User: The target is a WXG100 family type VII secretion target from Actinomycetes.

Target sequence: MSQHIAVTPTELRDQATQVSNGAADVSELLGRLLGQVRDLAARWEGSGSEAFQQLFEEWRQGADMTRQGMEGIAAFLNNAATAFEDVDDQIRQAAQR

Starting minibinder: SKEEIKRQMKEIIKTARELIEKLEKLKADLEEAGDDESASKVAPEIKAVKQFKLAVKKERKSL

Predicted complex (target, then binder):
Amino acid sequence: MSQHIAVTPTELRDQATQVSNGAADVSELLGRLLGQVRDLAARWEGSGSEAFQQLFEEWRQGADMTRQGMEGIAAFLNNAATAFEDVDDQIRQAAQR
Amino acid sequence: SKEEIKRQMKEIIKTARELIEKLEKLKADLEEAGDDESASKVAPEIKAVKQFKLAVKKERKSL
């Protein structure tokens, strides 16, 4: 645990922001990629090769794994926000006494 | 046409590369934040996108 006892509220907030921005970027790129693959698949309809059909199936598996990872990232954002507030409150309480 | 299909494959490869970069950065940021559990869930996503990208590259070269 190289816990960033990241020892300031600002550092904790910056980490949460970086994770949130990263998840948004991933979501946007995933949507774009899914659309591009769908458009290509439509062009290959009825004349696609067996190799492309296999590519399409592997893509769907990757998309499922990416969706599962986004769910994990969402859970992390919730957990980090909670932990961030708990640590900040504890530091603030200790300093305020 | 083959040229348009190859162009679309090139765009897919580019988008997949960008997605891999963002996924790798997200995994690193999660590790730095101490959430190794979430980071470990990102690794299979990176693998899946890398495999898809390579497969599209191979198919494009064979056209």

Structures and outcomes here are computed rather than measured, each effect coming from a comparison of how predicted interfaces score.

What does M9D+L26M+S38D do to the binder?

Model: It is predicted to diminish binding. In the binder's first helix, Met9 lies against target Leu40 and Trp44, whereas Asp9 forms a salt bridge with target Arg43. Position 26 leaves target Val19 and Gly22 for Met70, and Asp38 in the second helix reaches target Ile73. The pose shifts and binder Ile5 also loses Leu40 and Trp44, so charging this hydrophobic patch may be the cost. The starting design remains the parent.

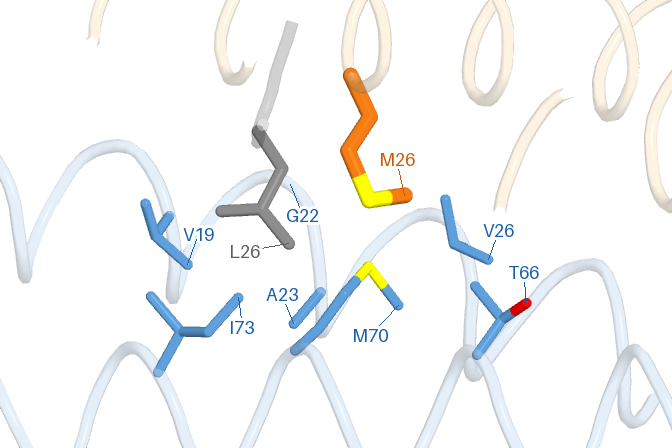
L26M beside target Val19, Gly22 and Met70, with the old side chain gray, the new one orange and target residues blue. In every panel, a dashed line is a polar contact in that particular model; the text counts only contacts that most of the models share.

User: What about E11Q+T15I+E18P?

Model: The score is about level, so the parent stays. Ile15 keeps Thr15's contact with target Leu33 and Gln36 and adds Arg32, but cannot hydrogen-bond to Gln36. Pro18 drops Glu18's salt bridge to Arg32, and position 11 only grazes the target either way. Those polar links seem dispensable, or are offset by new hydrogen bonds from binder Gln8 to Gln36.

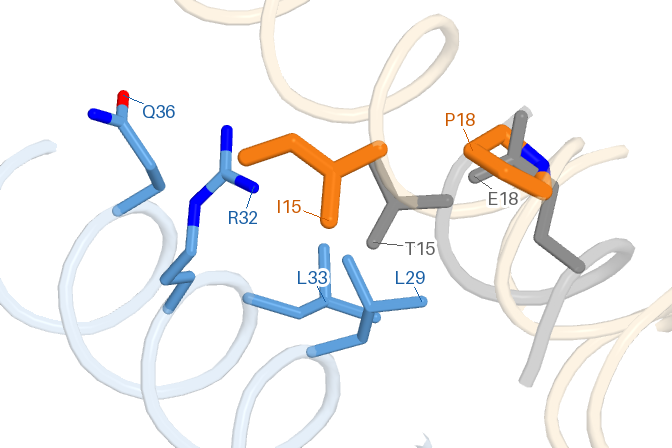
T15I and E18P with target Leu29, Arg32, Leu33 and Gln36.

User: And T15D+S38D+A55G?

Model: This variant is superior by the score and becomes the parent. Asp15 keeps the hydrogen bond to target Gln36 and trades contact with Leu33 for a salt bridge to Arg32. Asp38 touches target Ile73, where serine had no steady partner, and Gly55 mostly withdraws from target Leu55. The new charge pair or the extra room at 55 could help, but no swap is isolated.

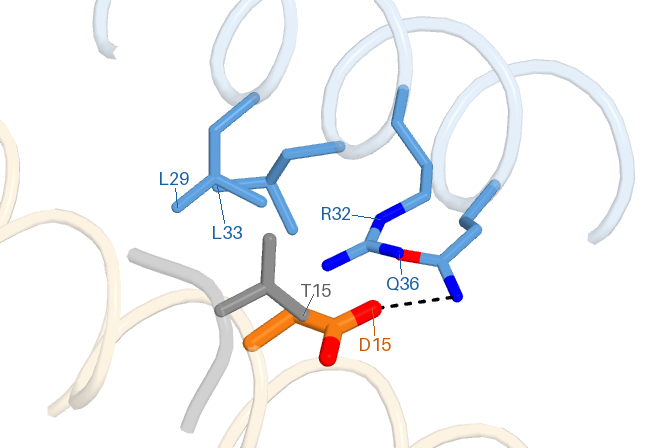
T15D with target Arg32, Leu33 and Gln36.

User: How does D15G+V49T fare?

Model: It is predicted to boost binding, and both swaps carry forward into the new parent. Gly15 gives up the links to target Arg32 and Gln36, so that salt bridge is evidently not essential. In the second helix, Val49 hardly reaches target Trp59, while the similarly sized Thr49 hydrogen-bonds to it. Binder Lys22 also regains a salt bridge with target Asp25. The added hydroxyl is a plausible contributor, though the swaps come together.

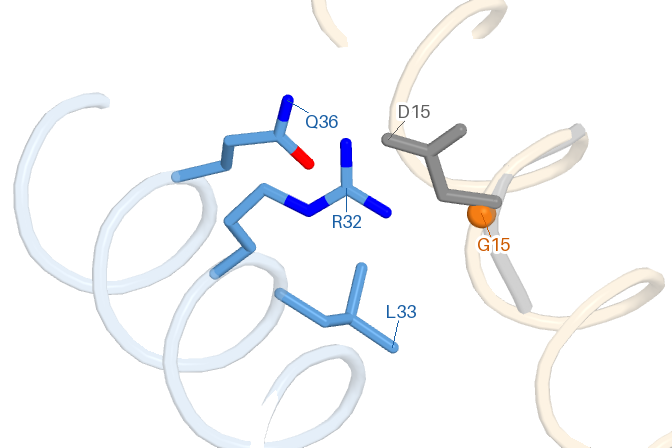
D15G with target Arg32, Leu33 and Gln36.

User: What happens with Q8W+G55F?

Model: The variant is far inferior by the score. Trp8 still lies on target Leu40 and adds Asp39, but loses Gln8's hydrogen bond to Arg43. Phe55 presses against target Ala51, Phe52 and Leu55, while binder Leu63 comes away from target Trp44. A large ring in place of glycine may hold this end of the interface apart.

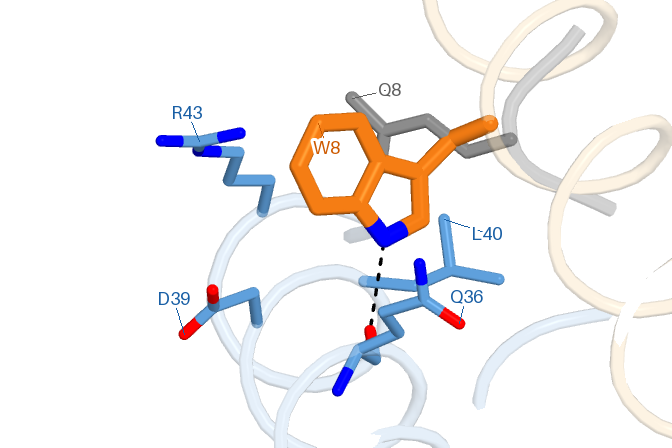
Q8W with target Asp39, Leu40 and Arg43.

User: What does L19K+E45D+F52H give?

Model: A large predicted drop in binding, with no reliable pose from which to read new contacts. In the parent, Leu19 touches target Leu30, and binder Phe52 sits against target Val37, Leu55 and Trp59. Glu45 hydrogen-bonds to target Trp59, Thr66 and the backbone of Ala63. Making two hydrophobic positions polar while shortening that glutamate probably removes too much at once.

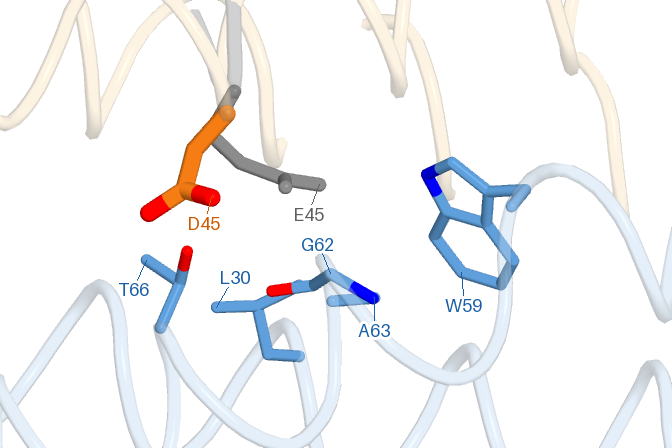
E45D, with the variant laid onto the parent's pose, near target Trp59, Ala63 and Thr66.

User: And L30R+V56T+L63Q?

Model: Predicted binding is essentially unchanged, and the parent is kept. Each new residue retains its predecessor's target partner: Arg30 has Val19, Thr56 has Phe52, and Gln63, at the binder's tail, has Trp44. These positions seem to tolerate polar side chains, perhaps because their polar groups can still reach water.

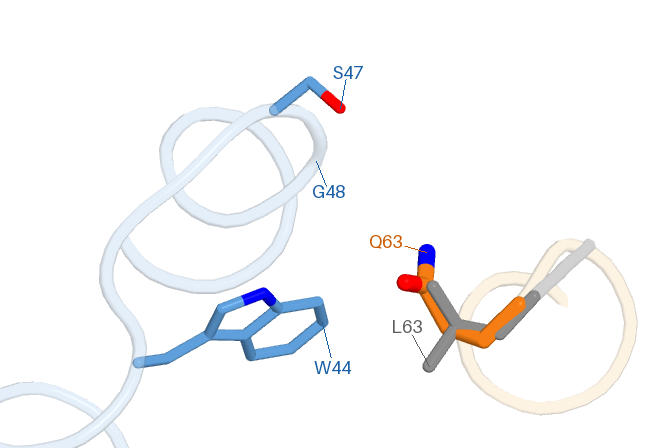
L63Q with target Trp44 and Ser47.

User: What about L19A+L23K+A48I?

Model: By the score, it is much inferior. Ala19 touches target Leu29 instead of Leu30, Lys23 adds Leu30 to Leu23's contact with Val26, and Ile48 leans on target Trp59, which alanine only brushes. Binder Glu45 loses its hydrogen bond to Trp59. Likely costs are a smaller side chain and a charge on a hydrophobic surface, plus crowding at the tryptophan.

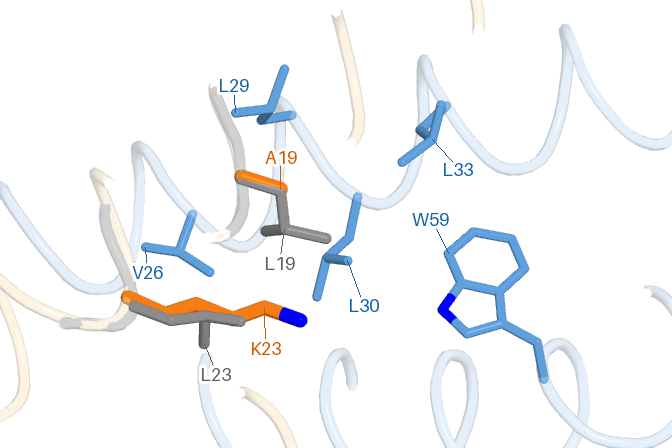
L19A and L23K with target Val26, Leu29 and Leu30.

User: How about E32A+E45R?

Model: This pair is predicted to diminish binding. Ala32 makes a backbone hydrogen bond to target Gln15, which Glu32 scarcely contacts. Arg45 rests on target Thr66 but loses all of Glu45's hydrogen bonds. Arginine cannot accept hydrogen bonds as a carboxylate does, making it the likelier cause.

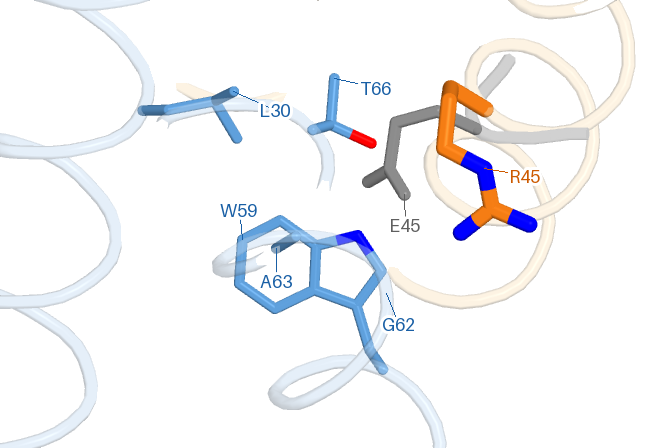
E45R with target Trp59, Ala63 and Thr66.

User: What does L19E+F52T+G55L do?

Model: It sharply diminishes predicted binding. Glu19 puts a charge among target Leu29, Leu30 and Leu33. Thr52 loses target Val37 and only skims Leu55 and Trp59, where the phenylalanine ring was well seated. Binder Leu55 adds bulk against target Phe52 and Leu55. A poorly solvated charge, lost hydrophobic cover and crowding could each contribute.

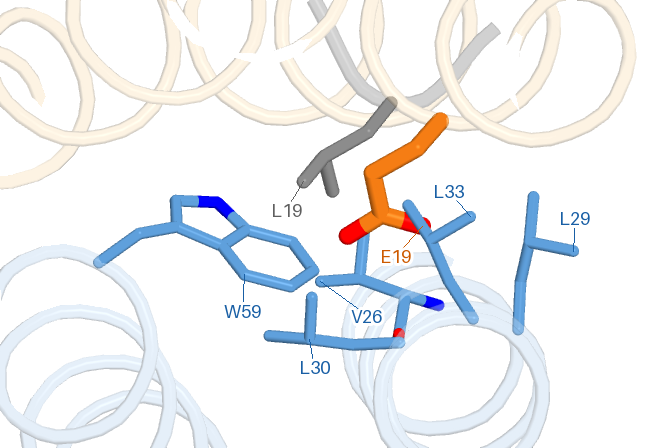
L19E with target Leu29, Leu30 and Leu33.

User: And D29A+E32K+E45F?

Model: The variant is inferior by the score. Ala29 replaces a hydrogen bond to target Gln18 with contact on Gln18 and Val19, and Lys32 bonds to target Gln15 through the backbone. Phe45 spreads over target Leu30, Trp59, Gly62, Ala63 and Thr66. That broader contact apparently does not make up for the lost hydrogen bonds.

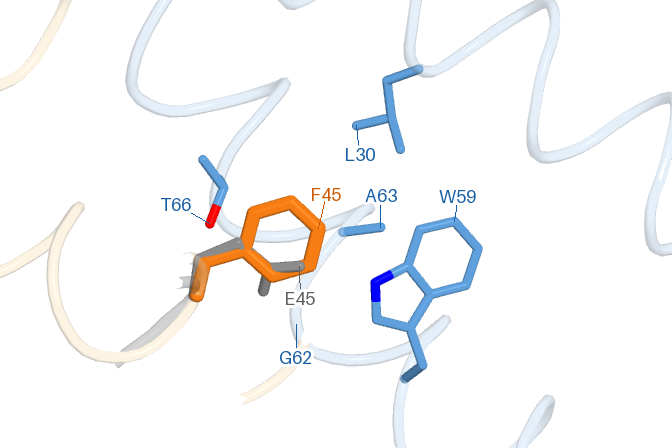
E45F with target Leu30, Trp59, Gly62, Ala63 and Thr66.

User: What comes of M9I+T49I+G55S?

Model: Predicted binding falls steeply. Ile9 keeps Met9's contact with target Trp44, Ile49 touches target Trp59 without threonine's hydrogen bond, and Ser55 meets target Leu55. Binder Leu26 also loses target Gly22 and Val26. The missing hydroxyl at 49 and added side chain at 55 are suspects, but these modest changes do not fully explain so large a drop.

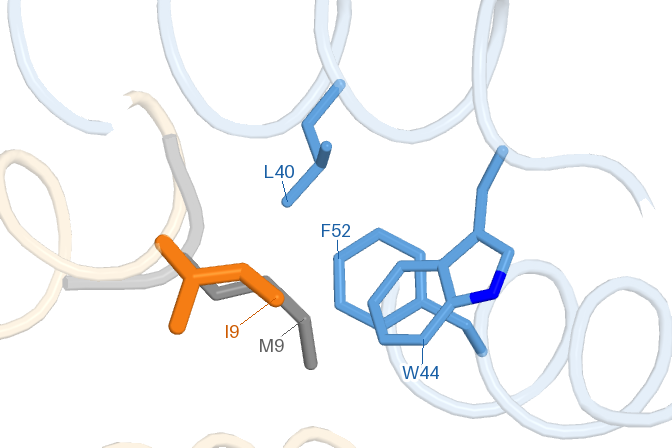
M9I with target Leu40, Trp44 and Phe52.

User: What about D29V+D38G+E45D?

Model: It is far inferior by the score. Val29 touches target Gln18 and Val19 without Asp29's hydrogen bond, and Gly38 nearly lets go of target Ile73. Asp45 keeps the charge but retains only contact with target Thr66. Being one carbon shorter, it probably cannot reach glutamate's hydrogen-bond partners, though the other swaps may share the cost.

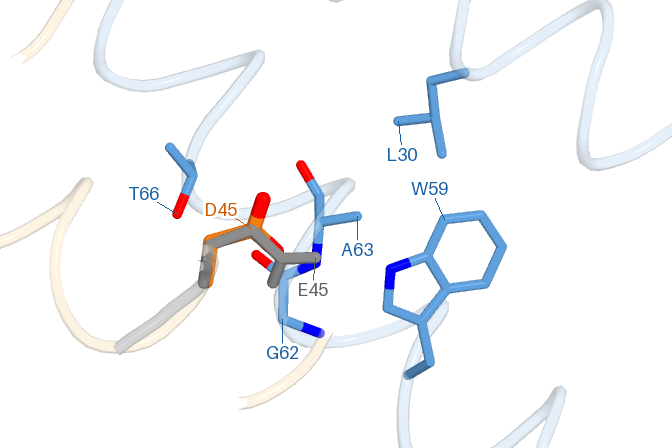
E45D with target Trp59, Ala63 and Thr66.

User: How does F52L+E59I+L63Y compare?

Model: It scores about the same, so the parent stands. Leu52 loses target Val37 but holds Leu55 and Trp59, suggesting that a sizeable aliphatic side chain can stand in for the ring. Ile59 extends Glu59's contact with target Ala51 to Trp44, Phe52 and Leu55, which may compensate. Tyr63 stays on Trp44.

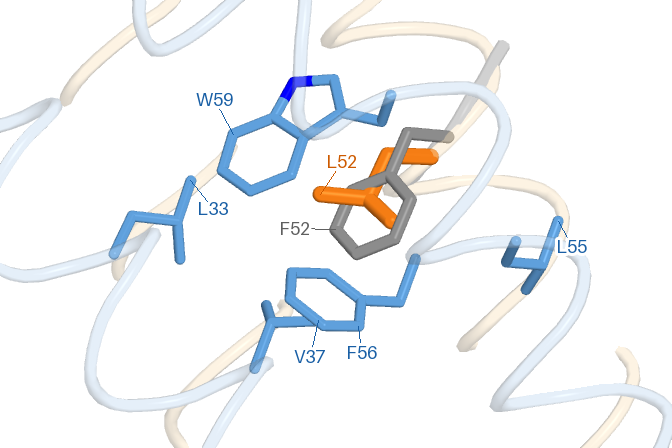
F52L with target Val37, Leu55 and Trp59.

User: And E45L+L63F?

Model: These swaps are predicted to diminish binding. Leu45 touches target Ala63 and Thr66, with a backbone hydrogen bond to Thr66, but lacks the carboxylate's bonds. Phe63 keeps target Trp44. Since variants with glutamine or tyrosine at 63 hold level, position 45 is the more probable cause.

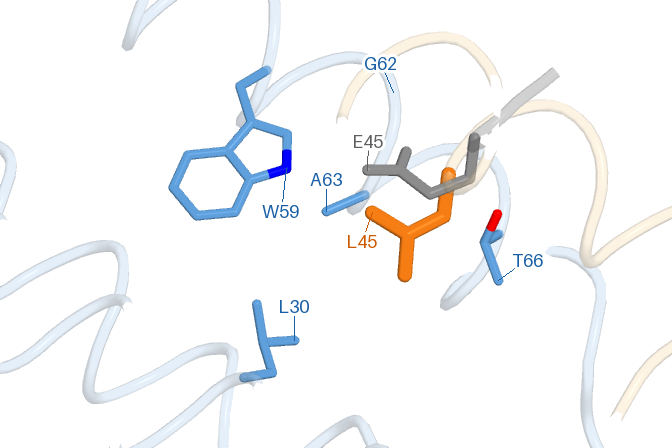
E45L with target Trp59, Ala63 and Thr66.

User: What does L26R+A48V+T49S do?

Model: The result is much inferior by the score. Leu26 nestles against target Gly22, Ala23 and Val26, whereas Arg26 leaves them for Met70. Val48 adds contact with target Trp59, and Ser49 preserves the hydrogen bond to it. Long, charged arginine probably suits leucine's small nonpolar site poorly, and bulk at 48 may add to the loss.

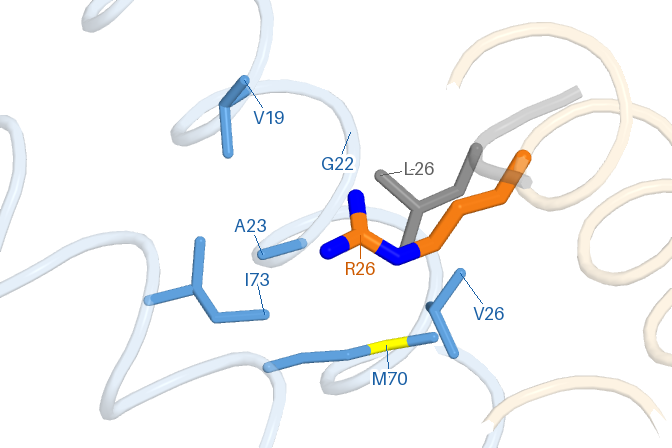
L26R with target Gly22, Ala23, Val26 and Met70.

User: What about D29G+E59R+L63M?

Model: There is no clear change in predicted binding, and the parent remains. Gly29 drops the hydrogen bond to target Gln18. Arg59 keeps target Ala51 and adds Leu55 despite the charge reversal, while Met63 stays on target Trp44. The Gln18 bond thus looks optional, which points further toward position 45 in the variants that change both 29 and 45.

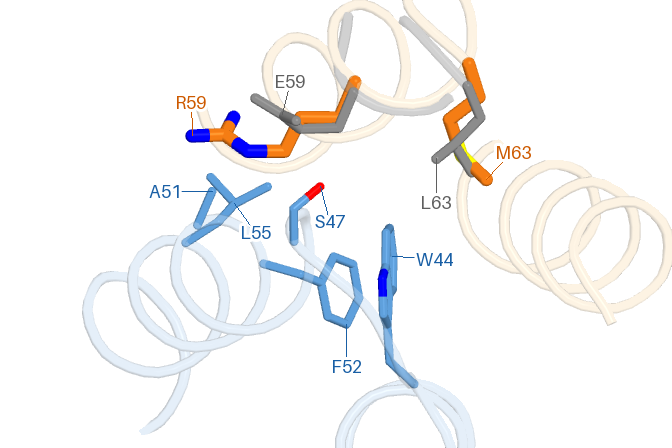
E59R and L63M with target Trp44, Ala51 and Leu55.

User: And I5K+L19F?

Model: This variant is inferior by the score. Lys5 keeps Ile5's contacts with target Leu40 and Trp44 but brings a charge to them. Phe19 reaches beyond target Leu30 to Val26, Leu29, Leu33 and Trp59, while binder Leu26 loses Val26. Either the charge or an oversized ring could be responsible.

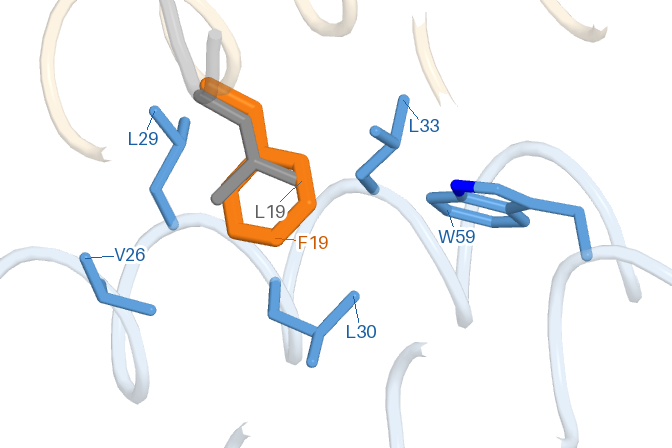
L19F with target Val26, Leu29, Leu30, Leu33 and Trp59.

User: Which design is best overall, and what does this target want?

Model: The best is the parent formed by T15D+S38D+A55G and then D15G+V49T. It is far superior to the start by the score, with a confidently predicted interface.

Final sequence: SKEEIKRQMKEIIKGARELIEKLEKLKADLEEAGDDEDASKVAPEIKATKQFKLGVKKERKSL

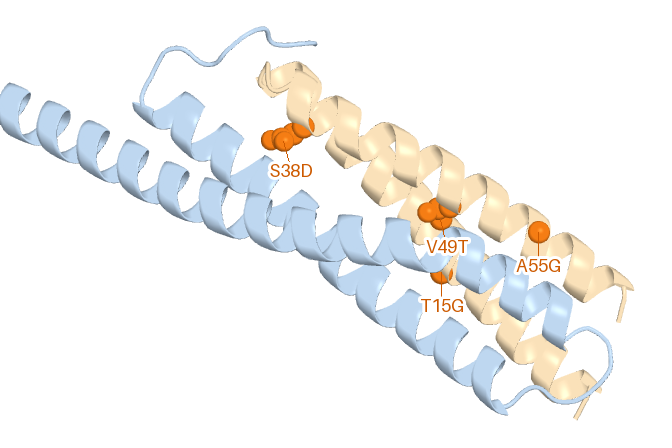
The final complex, with the target pale blue, the binder pale orange and side chains that differ from the start as orange spheres.

The predictions favor a hydrophobic stripe along the binder's first helix: Ile5, Met9 and Ile12 toward target Leu40 and Trp44, then leucines at 19, 23 and 26 toward the target surface from Gly22 to Leu30. On the second helix, they favor phenylalanine or leucine at 52 against target Leu55 and Trp59.

The clearest polar preference is binder Glu45, bonded to target Trp59, Ala63 and Thr66; every variant replacing it scores lower. Thr49 offers Trp59 another hydrogen bond, glycine suits 15 and 55, and Asp38 touches target Ile73. Binder positions 29, 30, 56, 59 and 63 appear more forgiving.

The predictions argue against charges in the hydrophobic stripe, small or polar residues at 52, and added bulk at 48 or 55. Because the swaps come in groups, these preferences are inferences, but extra contact alone repeatedly fails to improve predicted binding.